Editing a minibinder against a putative PhzA/B-like protein

The target, a putative PhzA/B-like protein from Actinomycetes: MPTRSAVDVFRQALPALQTGEVQSWLDLCTEDVVFEFPFARPEQPHRVEGRPALAEYLTAVTSRVRLDGLDALETHQTVNPDVAVIEATATGTVAATGEPYRMSYVVVLTLRDGLIARYRDYWNPLHTSDRKAAA

The starting minibinder, 83 residues long: SPRAEIADILKKADNGEPIDYYAITKEQYDAMVALYEELVALIAAGGGGFDLEDLEKEEKKLKDLFYDMAKNPYNASSLSRNQ

A model of the two together, with the target as the first chain:
């Protein structure tokens, strides 16, 4: 039986993303953790498997975008204590240019043995390729 | 050179072709940052002997690429596509 809810684990992990403390996030994950991106375009990544790959992924993301804050955060604990739904709107800064960046996403978070086993991120891929429409 | 390393990426951006952000290495990313900083400096100096309109066009291309790379939580070479 889980000792704490998925929402509780997410809230414990959240500061690590804001400060770029990748190891703190990884410590809350199973060894075989999976991040998934079901709405990614065919040419984009759909899956990150295992702690080593996730460490590389989170390091890359936090070097490219700095999370400045959350304009909205809604957490929904399901009847299964191991499963939660997270809705968030984050504001950030594009590291290379200093331009503001805004992200909205829905995550389904799943625990196993009190640790994050799956982080399924339904981010909106429509923010890519205005360049294709213009060409 | 850094520019040679990212020439294919820039060509795809020019043509409106899909870019495999998944495959961009840290070295390529750093080269893009270096190029962007050069362009910003040249533009601030009034073009530095180059056509200012061309420089601003290239600067915008890189801004759009950085935005696209920053807009989601993926883009490391270790990511899997087929799941």
């Amino acid at each position: 039986m889980p000792t704490r809810s998925a929402v509780d684990v997410f809230r414990q992990a959240l500061p690590a993303l804001q400060t770029g403390e990748v190891q703190s996030w990884l410590d809350l994950c199973t060894e075989d953790v999976v991040f998934e991106f079901p709405f990614a375009r065919p040419e984009q990544p759909h899956r990150v498997e295992g702690r080593p790959a996730l460490a590389e992924y989170l390091t890359a993301v936090t070097s490219r975008v700095r999370l400045d804050g959350l304009d909205a955060l809604e957490t929904h604990q399901t009847v299964n204590p191991d499963v939660a739904v997270i809705e968030a709107t984050a504001t950030g800064t594009v590291a290379a240019t200093g331009e503001p960046y805004r992200m909205s996403y829905v995550v389904v978070l799943t625990l196993r043995d009190g640790l994050i086993a799956r982080y399924r991120d339904y981010w909106n891929p429509l923010h890519t390729s205005d360049r294709k429409a213009a060409a | 050179s850094p520019r040679a390393e990212i020439a294919d990426i820039l060509k795809k951006a020019d043509n409106g072709e899909p870019i495999d952000y998944y495959a961009i290495t840290k070295e390529q990313y750093d080269a893009m940052v270096a190029l962007y900083e050069e362009l910003v400096a040249l533009i601030a100096a009034g073009g530095g002997g180059f056509d200012l309109e061309d420089l601003e066009k290239e600067e915008k291309k890189l801004k759009d690429l950085f935005y696209d790379m920053a807009k989601n939580p993926y883009n490391a070479s270790s990511l899997s596509r087929n799941q």

The site spans target helices, strands and loops, mixing nonpolar and aromatic residues such as Phe37, Val65, Tyr101 and Trp123 with charged ones such as Arg64 and Arg131. The binder meets it mainly through helices 3 and 4 and their adjoining loops. All structures and binding outcomes here are computed, not measured. Below, edited residues belong to the binder, and the residues they touch belong to the target.

1. What follows from asparagine in place of Asp20, leucine in place of Asn72, phenylalanine in place of Tyr74 and alanine in place of Asn75? Loop residues Asp20 and Asn72 make only faint contacts. In helix 4, Tyr74 rests against Gln44 and Trp123, while Asn75 grazes Tyr57 and Arg64.

Result: Predicted affinity increases, and this mutant becomes the current lead. In a shifted pose, Phe74 sits among Phe10, Leu70, Ala88 and Tyr105, Ala75 meets Trp25, Phe35 and Tyr119, and Leu72 covers Val61 and Val65. Asn20 stays peripheral. Burying nonpolar side chains probably helps, though the edits are not separated here.

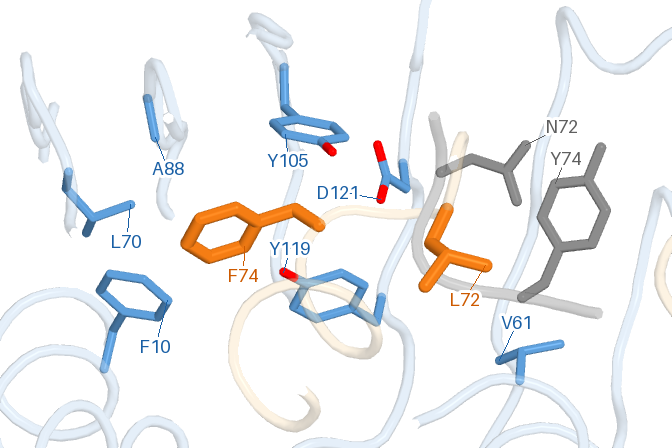
Binder Phe74 and Leu72 (orange) replace the overlaid Tyr74 and Asn72 (gray), with target Phe10, Val61, Leu70 and Tyr105 in blue. Throughout, dashed lines are the polar contacts of just the one model drawn; the text follows the consensus of the predictions, so the two can differ.

2. How does the lead respond to glutamate in place of Lys71 and lysine in place of Ala76? Loop residue Lys71 lies against Met103, Trp123 and His127, hydrogen-bonding to the His127 backbone. Ala76, in helix 4, brushes Leu58 and Val61.

Result: The pair is predicted to weaken binding greatly, leaving no reliable pose. Glutamate cannot donate lysine's hydrogen bond, and position 76 may lack room for a long, charged side chain.

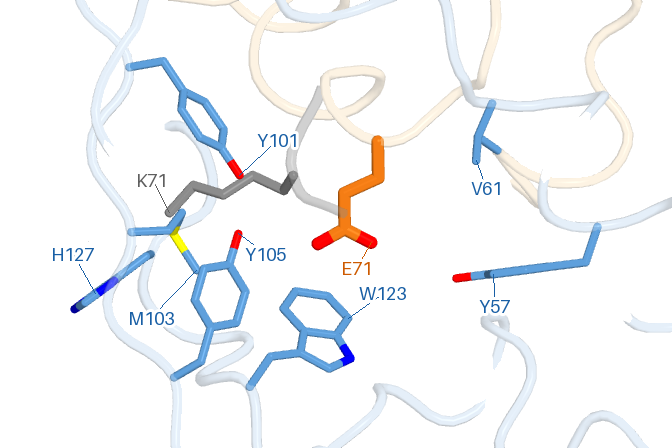
Glutamate in place of Lys71, overlaid on the lead's pose near target Met103, Trp123 and His127.

3. What about phenylalanine in place of Val33, isoleucine in place of both Met69 and Phe74, and threonine in place of Ala75? Val33 (helix 2) grazes Ala96 and Met69 (helix 3) grazes Arg64, while Phe74 and Ala75 occupy their largely aromatic pocket.

Result: Predicted affinity decreases sharply. The binder shifts, with Phe33 on Ala96 but Ile74 and Thr75 only skimming Arg64 and Ala60. These two beta-branched residues may fit the pocket poorly.

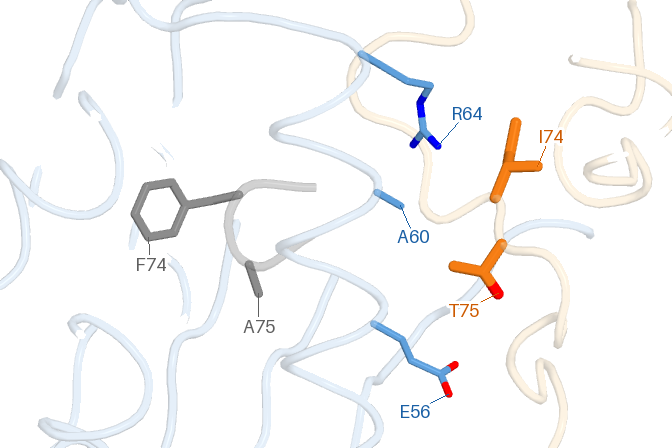
Isoleucine in place of Phe74 and threonine in place of Ala75, with target Glu56, Ala60 and Arg64.

4. What does glutamate in place of Met69 do alone? The methionine only lightly touches Arg64.

Result: It is predicted to impair binding severely, and no dependable pose emerges. A salt bridge to the arginine might seem plausible, and the contacts do not explain the loss.

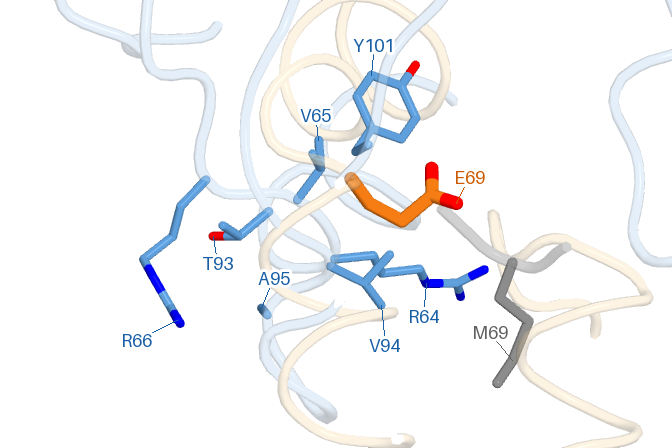
Glutamate in place of Met69, overlaid on the lead's pose near target Arg64, Val65 and Arg66.

5. What happens with histidine in place of Asp68 and valine in place of Ser80? Asp68, in helix 3, hydrogen-bonds to Ser129 and forms a salt bridge with Arg131. Ser80, in the tail, touches Thr62 and hydrogen-bonds to the Val65 backbone.

Result: The mutant underperforms in silico. The pose moves, His68 finds no lasting partner, and Val80 just reaches Pro45. Losing either set of polar contacts could be responsible.

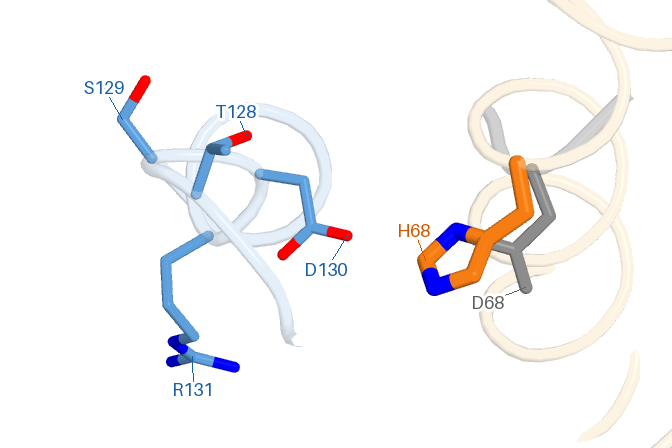
Histidine in place of Asp68, with target Thr128, Ser129 and Arg131.

6. How do alanine in place of Tyr67 and histidine in place of Leu79 fare? Tyr67, in helix 3, leans on Val94. Leu79, in helix 4, contacts Gly20, Val22, Trp25, Leu58 and Thr62.

Result: Predicted affinity is essentially unchanged, and the current lead stays. Both new residues make only glancing contacts, suggesting that neither original side chain is essential.

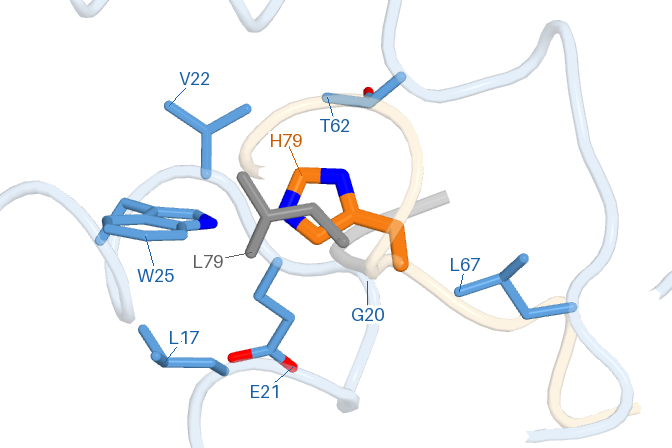
Histidine in place of Leu79, with target Gly20, Trp25 and Thr62.

7. What is the effect of histidine in place of Asn20, a loop residue that skims Glu43, Gln44 and Pro45?

Result: Predicted affinity decreases steeply, and the binder cannot be placed with confidence. Such faint contacts offer no clear explanation.

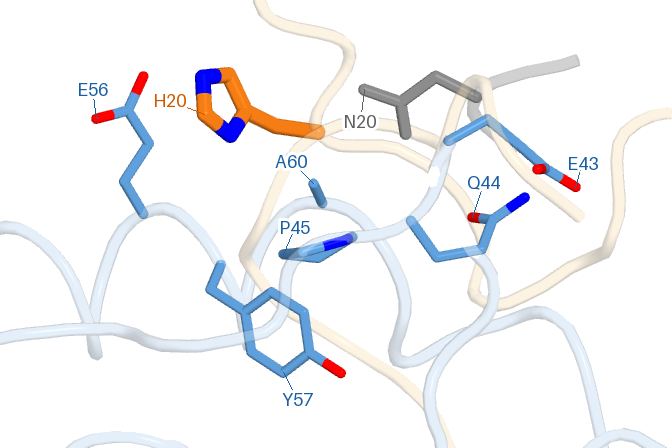
Histidine in place of Asn20, overlaid on the lead's pose near target Glu43, Gln44 and Pro45.

8. What comes of threonine in place of Asp68, phenylalanine in place of Leu79, glutamate in place of Ser80 and tyrosine in place of Arg81? Asp68 pairs with Arg131, Leu79 lies by Trp25, Ser80 bonds to Val65, and tail residue Arg81 touches Gln18 and Leu67.

Result: This mutant underperforms heavily in silico. Thr68 has no stable contact, and positions 79 to 81 relocate toward Pro45 and Arg47, bringing Glu80 near the like-charged Glu49. Lost polar contacts and added bulk may both contribute.

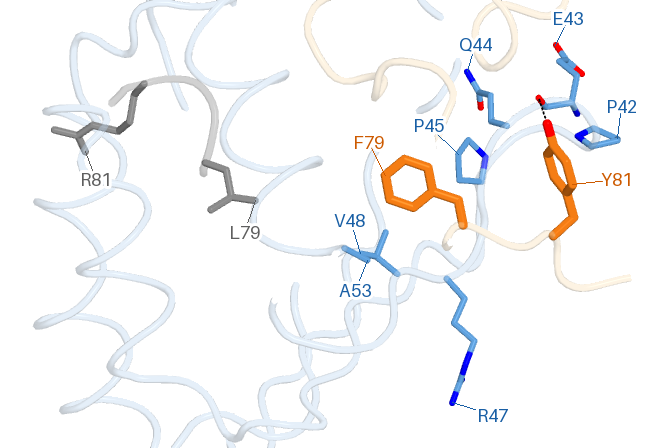
Phenylalanine in place of Leu79 and tyrosine in place of Arg81, with target Glu43, Pro45 and Val48.

9. How does histidine in place of Ala70 compare? This helix 3 alanine sits against Arg64, Val94 and Tyr101.

Result: The edit is predicted to weaken binding. His70 contacts Val65, Val94 and Tyr101, but the binder's tail loses its contacts with target Leu67 and Thr19. The larger ring may nudge the binder out of position.

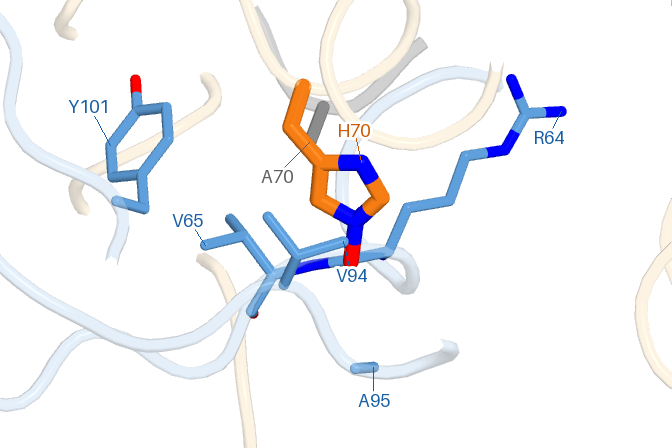
Histidine in place of Ala70, with target Val65, Val94 and Tyr101.

10. What about leucine in place of Ser78 and alanine in place of Leu79, both in helix 4? Ser78 scarcely reaches Leu17, Gln18 and Leu67, while Leu79 covers the patch around Trp25.

Result: The pair is predicted to improve binding and gives the new current lead. Leu78 settles against Leu14, Gln18 and Leu70, Ala79 keeps light contacts, and binder Phe74 gains target Val107. The added nonpolar packing at 78 plausibly outweighs the loss at 79, although neither edit is tested alone.

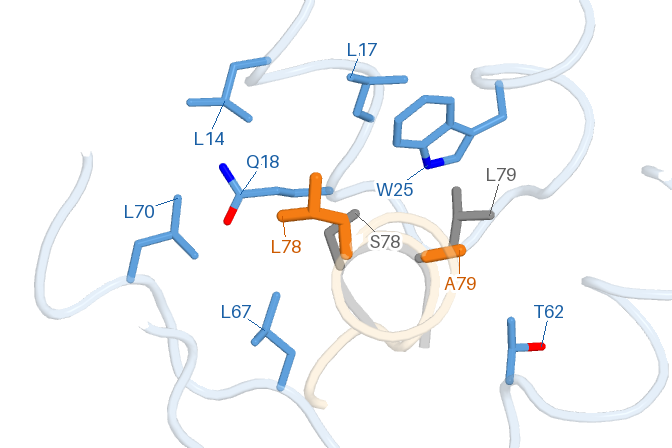
Leucine in place of Ser78 and alanine in place of Leu79, with target Leu14, Gln18 and Trp25.

11. What follows from phenylalanine in place of Pro73 and serine in place of Phe74? Pro73, just before helix 4, nestles against Phe37, Tyr57 and Trp123. Phe74 contacts Leu70, Ala88, Tyr105 and Val107.

Result: Predicted affinity decreases drastically, with no trustworthy pose. Serine probably leaves the pocket unfilled, and removing proline may loosen the loop.

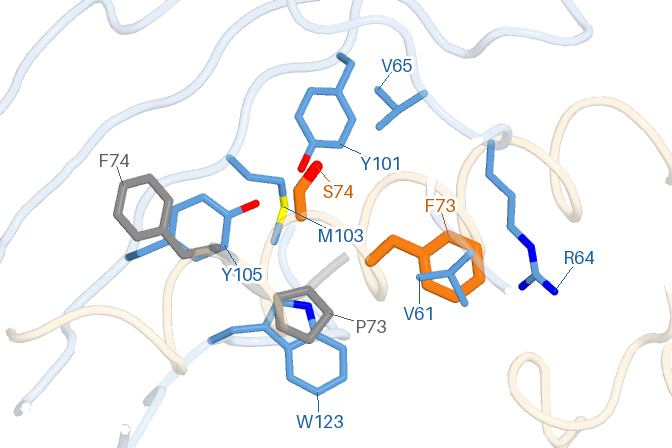
Phenylalanine in place of Pro73 and serine in place of Phe74, overlaid on the lead's pose near target Tyr105 and Trp123.

12. What does leucine in place of both Lys71 and Ser80 do? Lys71 now lies along Met103 and hydrogen-bonds to the Pro125 backbone, while Ser80 touches Thr62 and Val65.

Result: The edits are predicted to impair binding. Leu80 keeps serine's neighbours, and Leu71 contacts Met103, His127 and Thr128. Leucine cannot supply lysine's side-chain hydrogen bond, which is one possible cause.

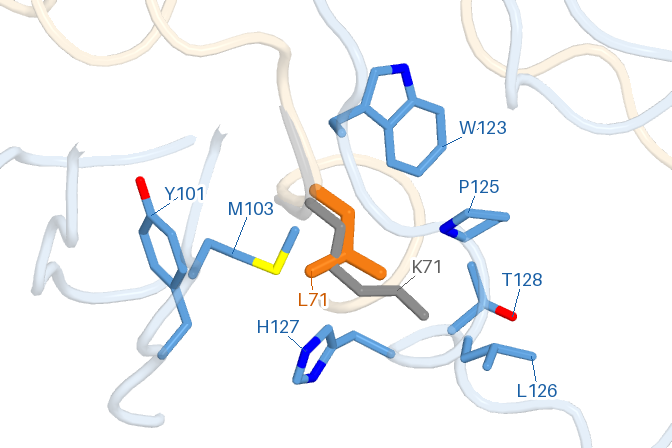
Leucine in place of Lys71, with target Met103, Pro125 and His127.

13. How does the lead take histidine in place of Tyr29, glutamine in place of Met69, isoleucine in place of Phe74 and tryptophan in place of Asn82? Tyr29, in helix 2, rests on Arg64, which Met69 grazes. Phe74 fills its pocket, and tail residue Asn82 brushes Leu67.

Result: The mutant underperforms by a wide margin in silico and has no reliable pose. As in mutant 3, losing the Phe74 ring is a likely but unisolated cause.

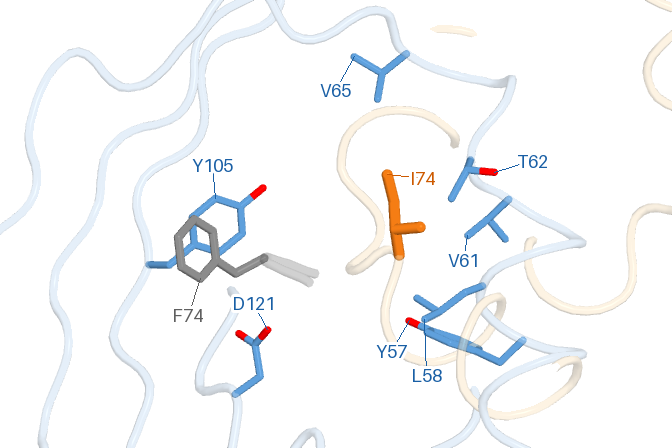
Isoleucine in place of Phe74, overlaid on the lead's pose near target Val61, Tyr105 and Asp121.

14. What happens with only tyrosine in place of Phe74? This restores the starting residue at a position now surrounded by Leu70, Ala88, Tyr105 and Val107.

Result: The added hydroxyl is predicted to weaken binding greatly. The pose shifts, and Tyr74 holds no steady contact. The pocket probably lacks the room or the hydrogen-bond partner that a buried hydroxyl needs.

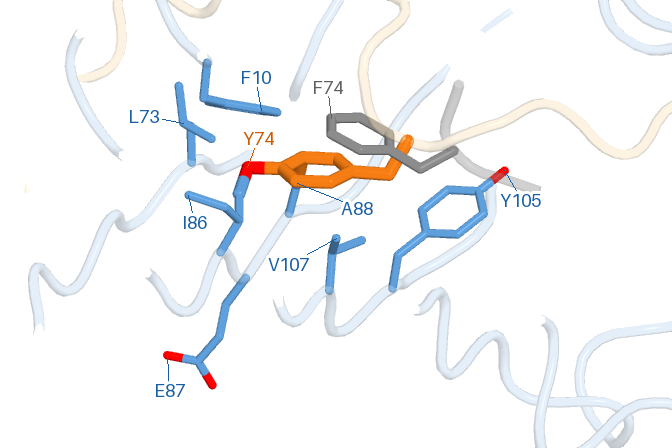
Tyrosine in place of Phe74, with target Phe10, Ala88, Tyr105 and Val107.

15. What about tyrosine in place of both Phe66 and Phe74, valine in place of Leu72 and phenylalanine in place of Pro73? Phe66, in helix 3, covers Ala96 and Thr97. Leu72 meets Val61 and Val65, Pro73 its aromatic neighbours, and Phe74 its pocket.

Result: Predicted affinity decreases sharply, and no convincing pose remains. Given mutant 14, Tyr74 could suffice to explain this, so little can be inferred about the other edits.

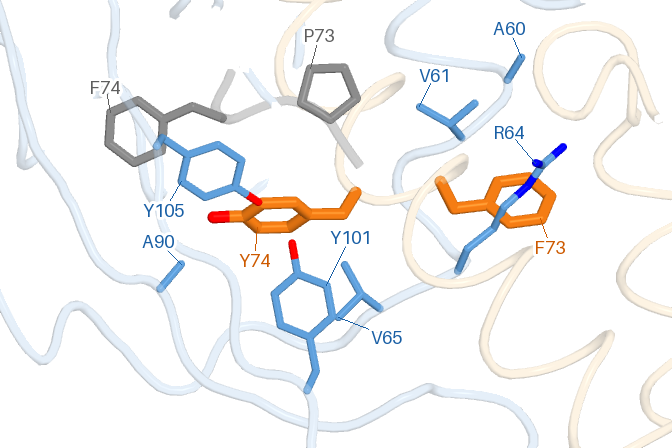
Tyrosine in place of Phe74 and phenylalanine in place of Pro73, overlaid on the lead's pose near target Val61, Val65 and Tyr105.

16. What is the effect of leucine in place of Ser77? This helix 4 serine hydrogen-bonds to Tyr101 and Tyr105.

Result: The mutant outperforms the current lead in silico and replaces it. Leu77 presses against Val65, Leu67 and Tyr105, while target Tyr101 gains a hydrogen bond to the backbone of binder Ala70. Nonpolar packing here appears to be worth more than serine's hydrogen bonds.

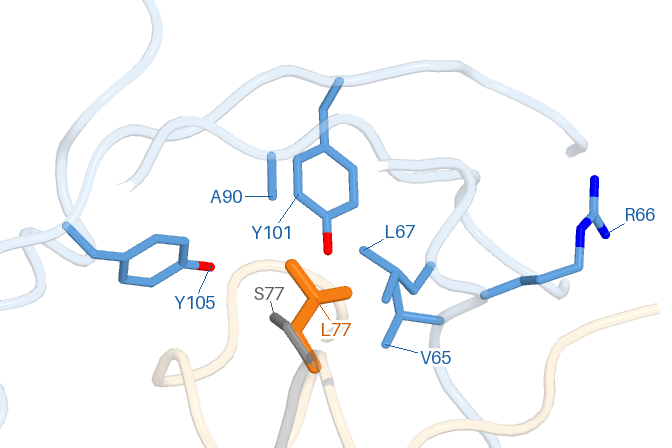
Leucine in place of Ser77, with target Val65, Leu67, Tyr101 and Tyr105.

17. What comes of leucine in place of Tyr22, glutamate in place of both Asp64 and Arg81, and phenylalanine in place of Asn82? Loop residue Tyr22 lies on Pro45 and Tyr57, and Asp64, in helix 3, forms a salt bridge with Arg131. Arg81 and Asn82 make only marginal contacts.

Result: Together they are predicted to impair binding. Leu22 adds Trp123, Glu81 forms a backbone hydrogen bond with Leu67, and Phe82 lies against Gln18 and Leu67, but Glu64 hardly reaches Arg131. The lost salt bridge may outweigh those gains.

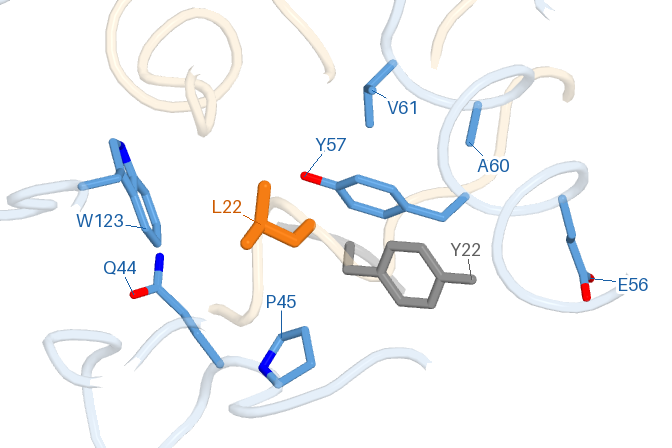
Leucine in place of Tyr22, with target Pro45, Tyr57 and Trp123.

18. How do glutamine in place of Met69 and tyrosine in place of Leu78 fare? Met69 grazes Arg64, and Leu78 rests on Leu14 and Gln18.

Result: Predicted affinity decreases. Gln69 hydrogen-bonds to Arg64 and Tyr78 adds Leu17, Trp25 and Leu67, yet binder Pro73 and Phe74 lose target Tyr57 and Val107, respectively. The new contacts may come at the expense of the central fit.

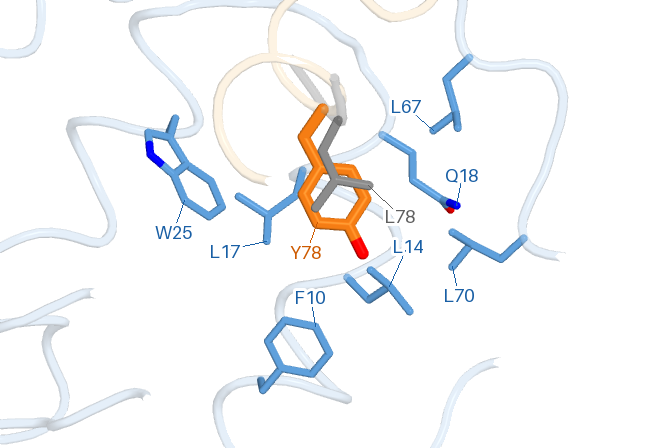
Tyrosine in place of Leu78, with target Leu14, Leu17, Gln18 and Trp25.

The best design overall is mutant 16, which also carries the edits of mutants 1 and 10. Its interface is confidently modelled, and it is predicted to bind far better than the start.

Its sequence: SPRAEIADILKKADNGEPINYYAITKEQYDAMVALYEELVALIAAGGGGFDLEDLEKEEKKLKDLFYDMAKLPFAALLASRNQ

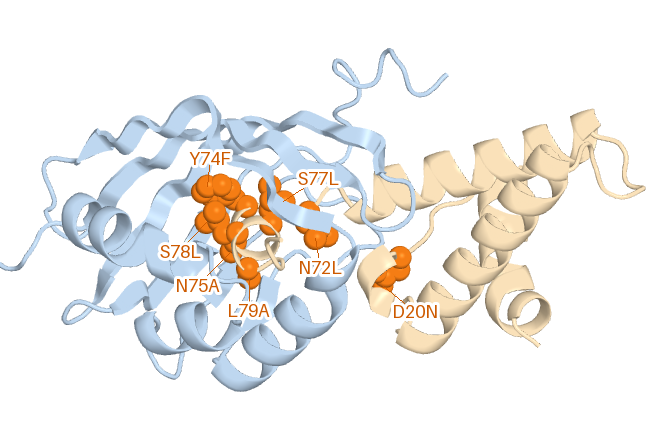
The final complex, with the target pale blue, the binder pale orange and side chains that differ from the start as orange spheres.

Against this target, the predictions favor a nonpolar core running from binder position 72 to 78. The clearest preference is phenylalanine at 74, against target Leu70, Ala88, Tyr105 and Val107, where even tyrosine is costly. Leucine at 77 is also supported by a single edit. Leu72, Ala75, Leu78 and Ala79 arrive in favorable combinations, so their individual shares are uncertain, and Pro73 keeps its aromatic partners in the best design.

Around that core, the predictions favor a small residue at 70 and, more tentatively, lysine at 71 to bond to the target's backbone and aspartate near target Arg131. They disfavor replacing Phe74, as well as glutamate at 69 or histidine at 20, although those two positions make little contact when edited. Extra contacts appear not to pay when the core's packing loosens.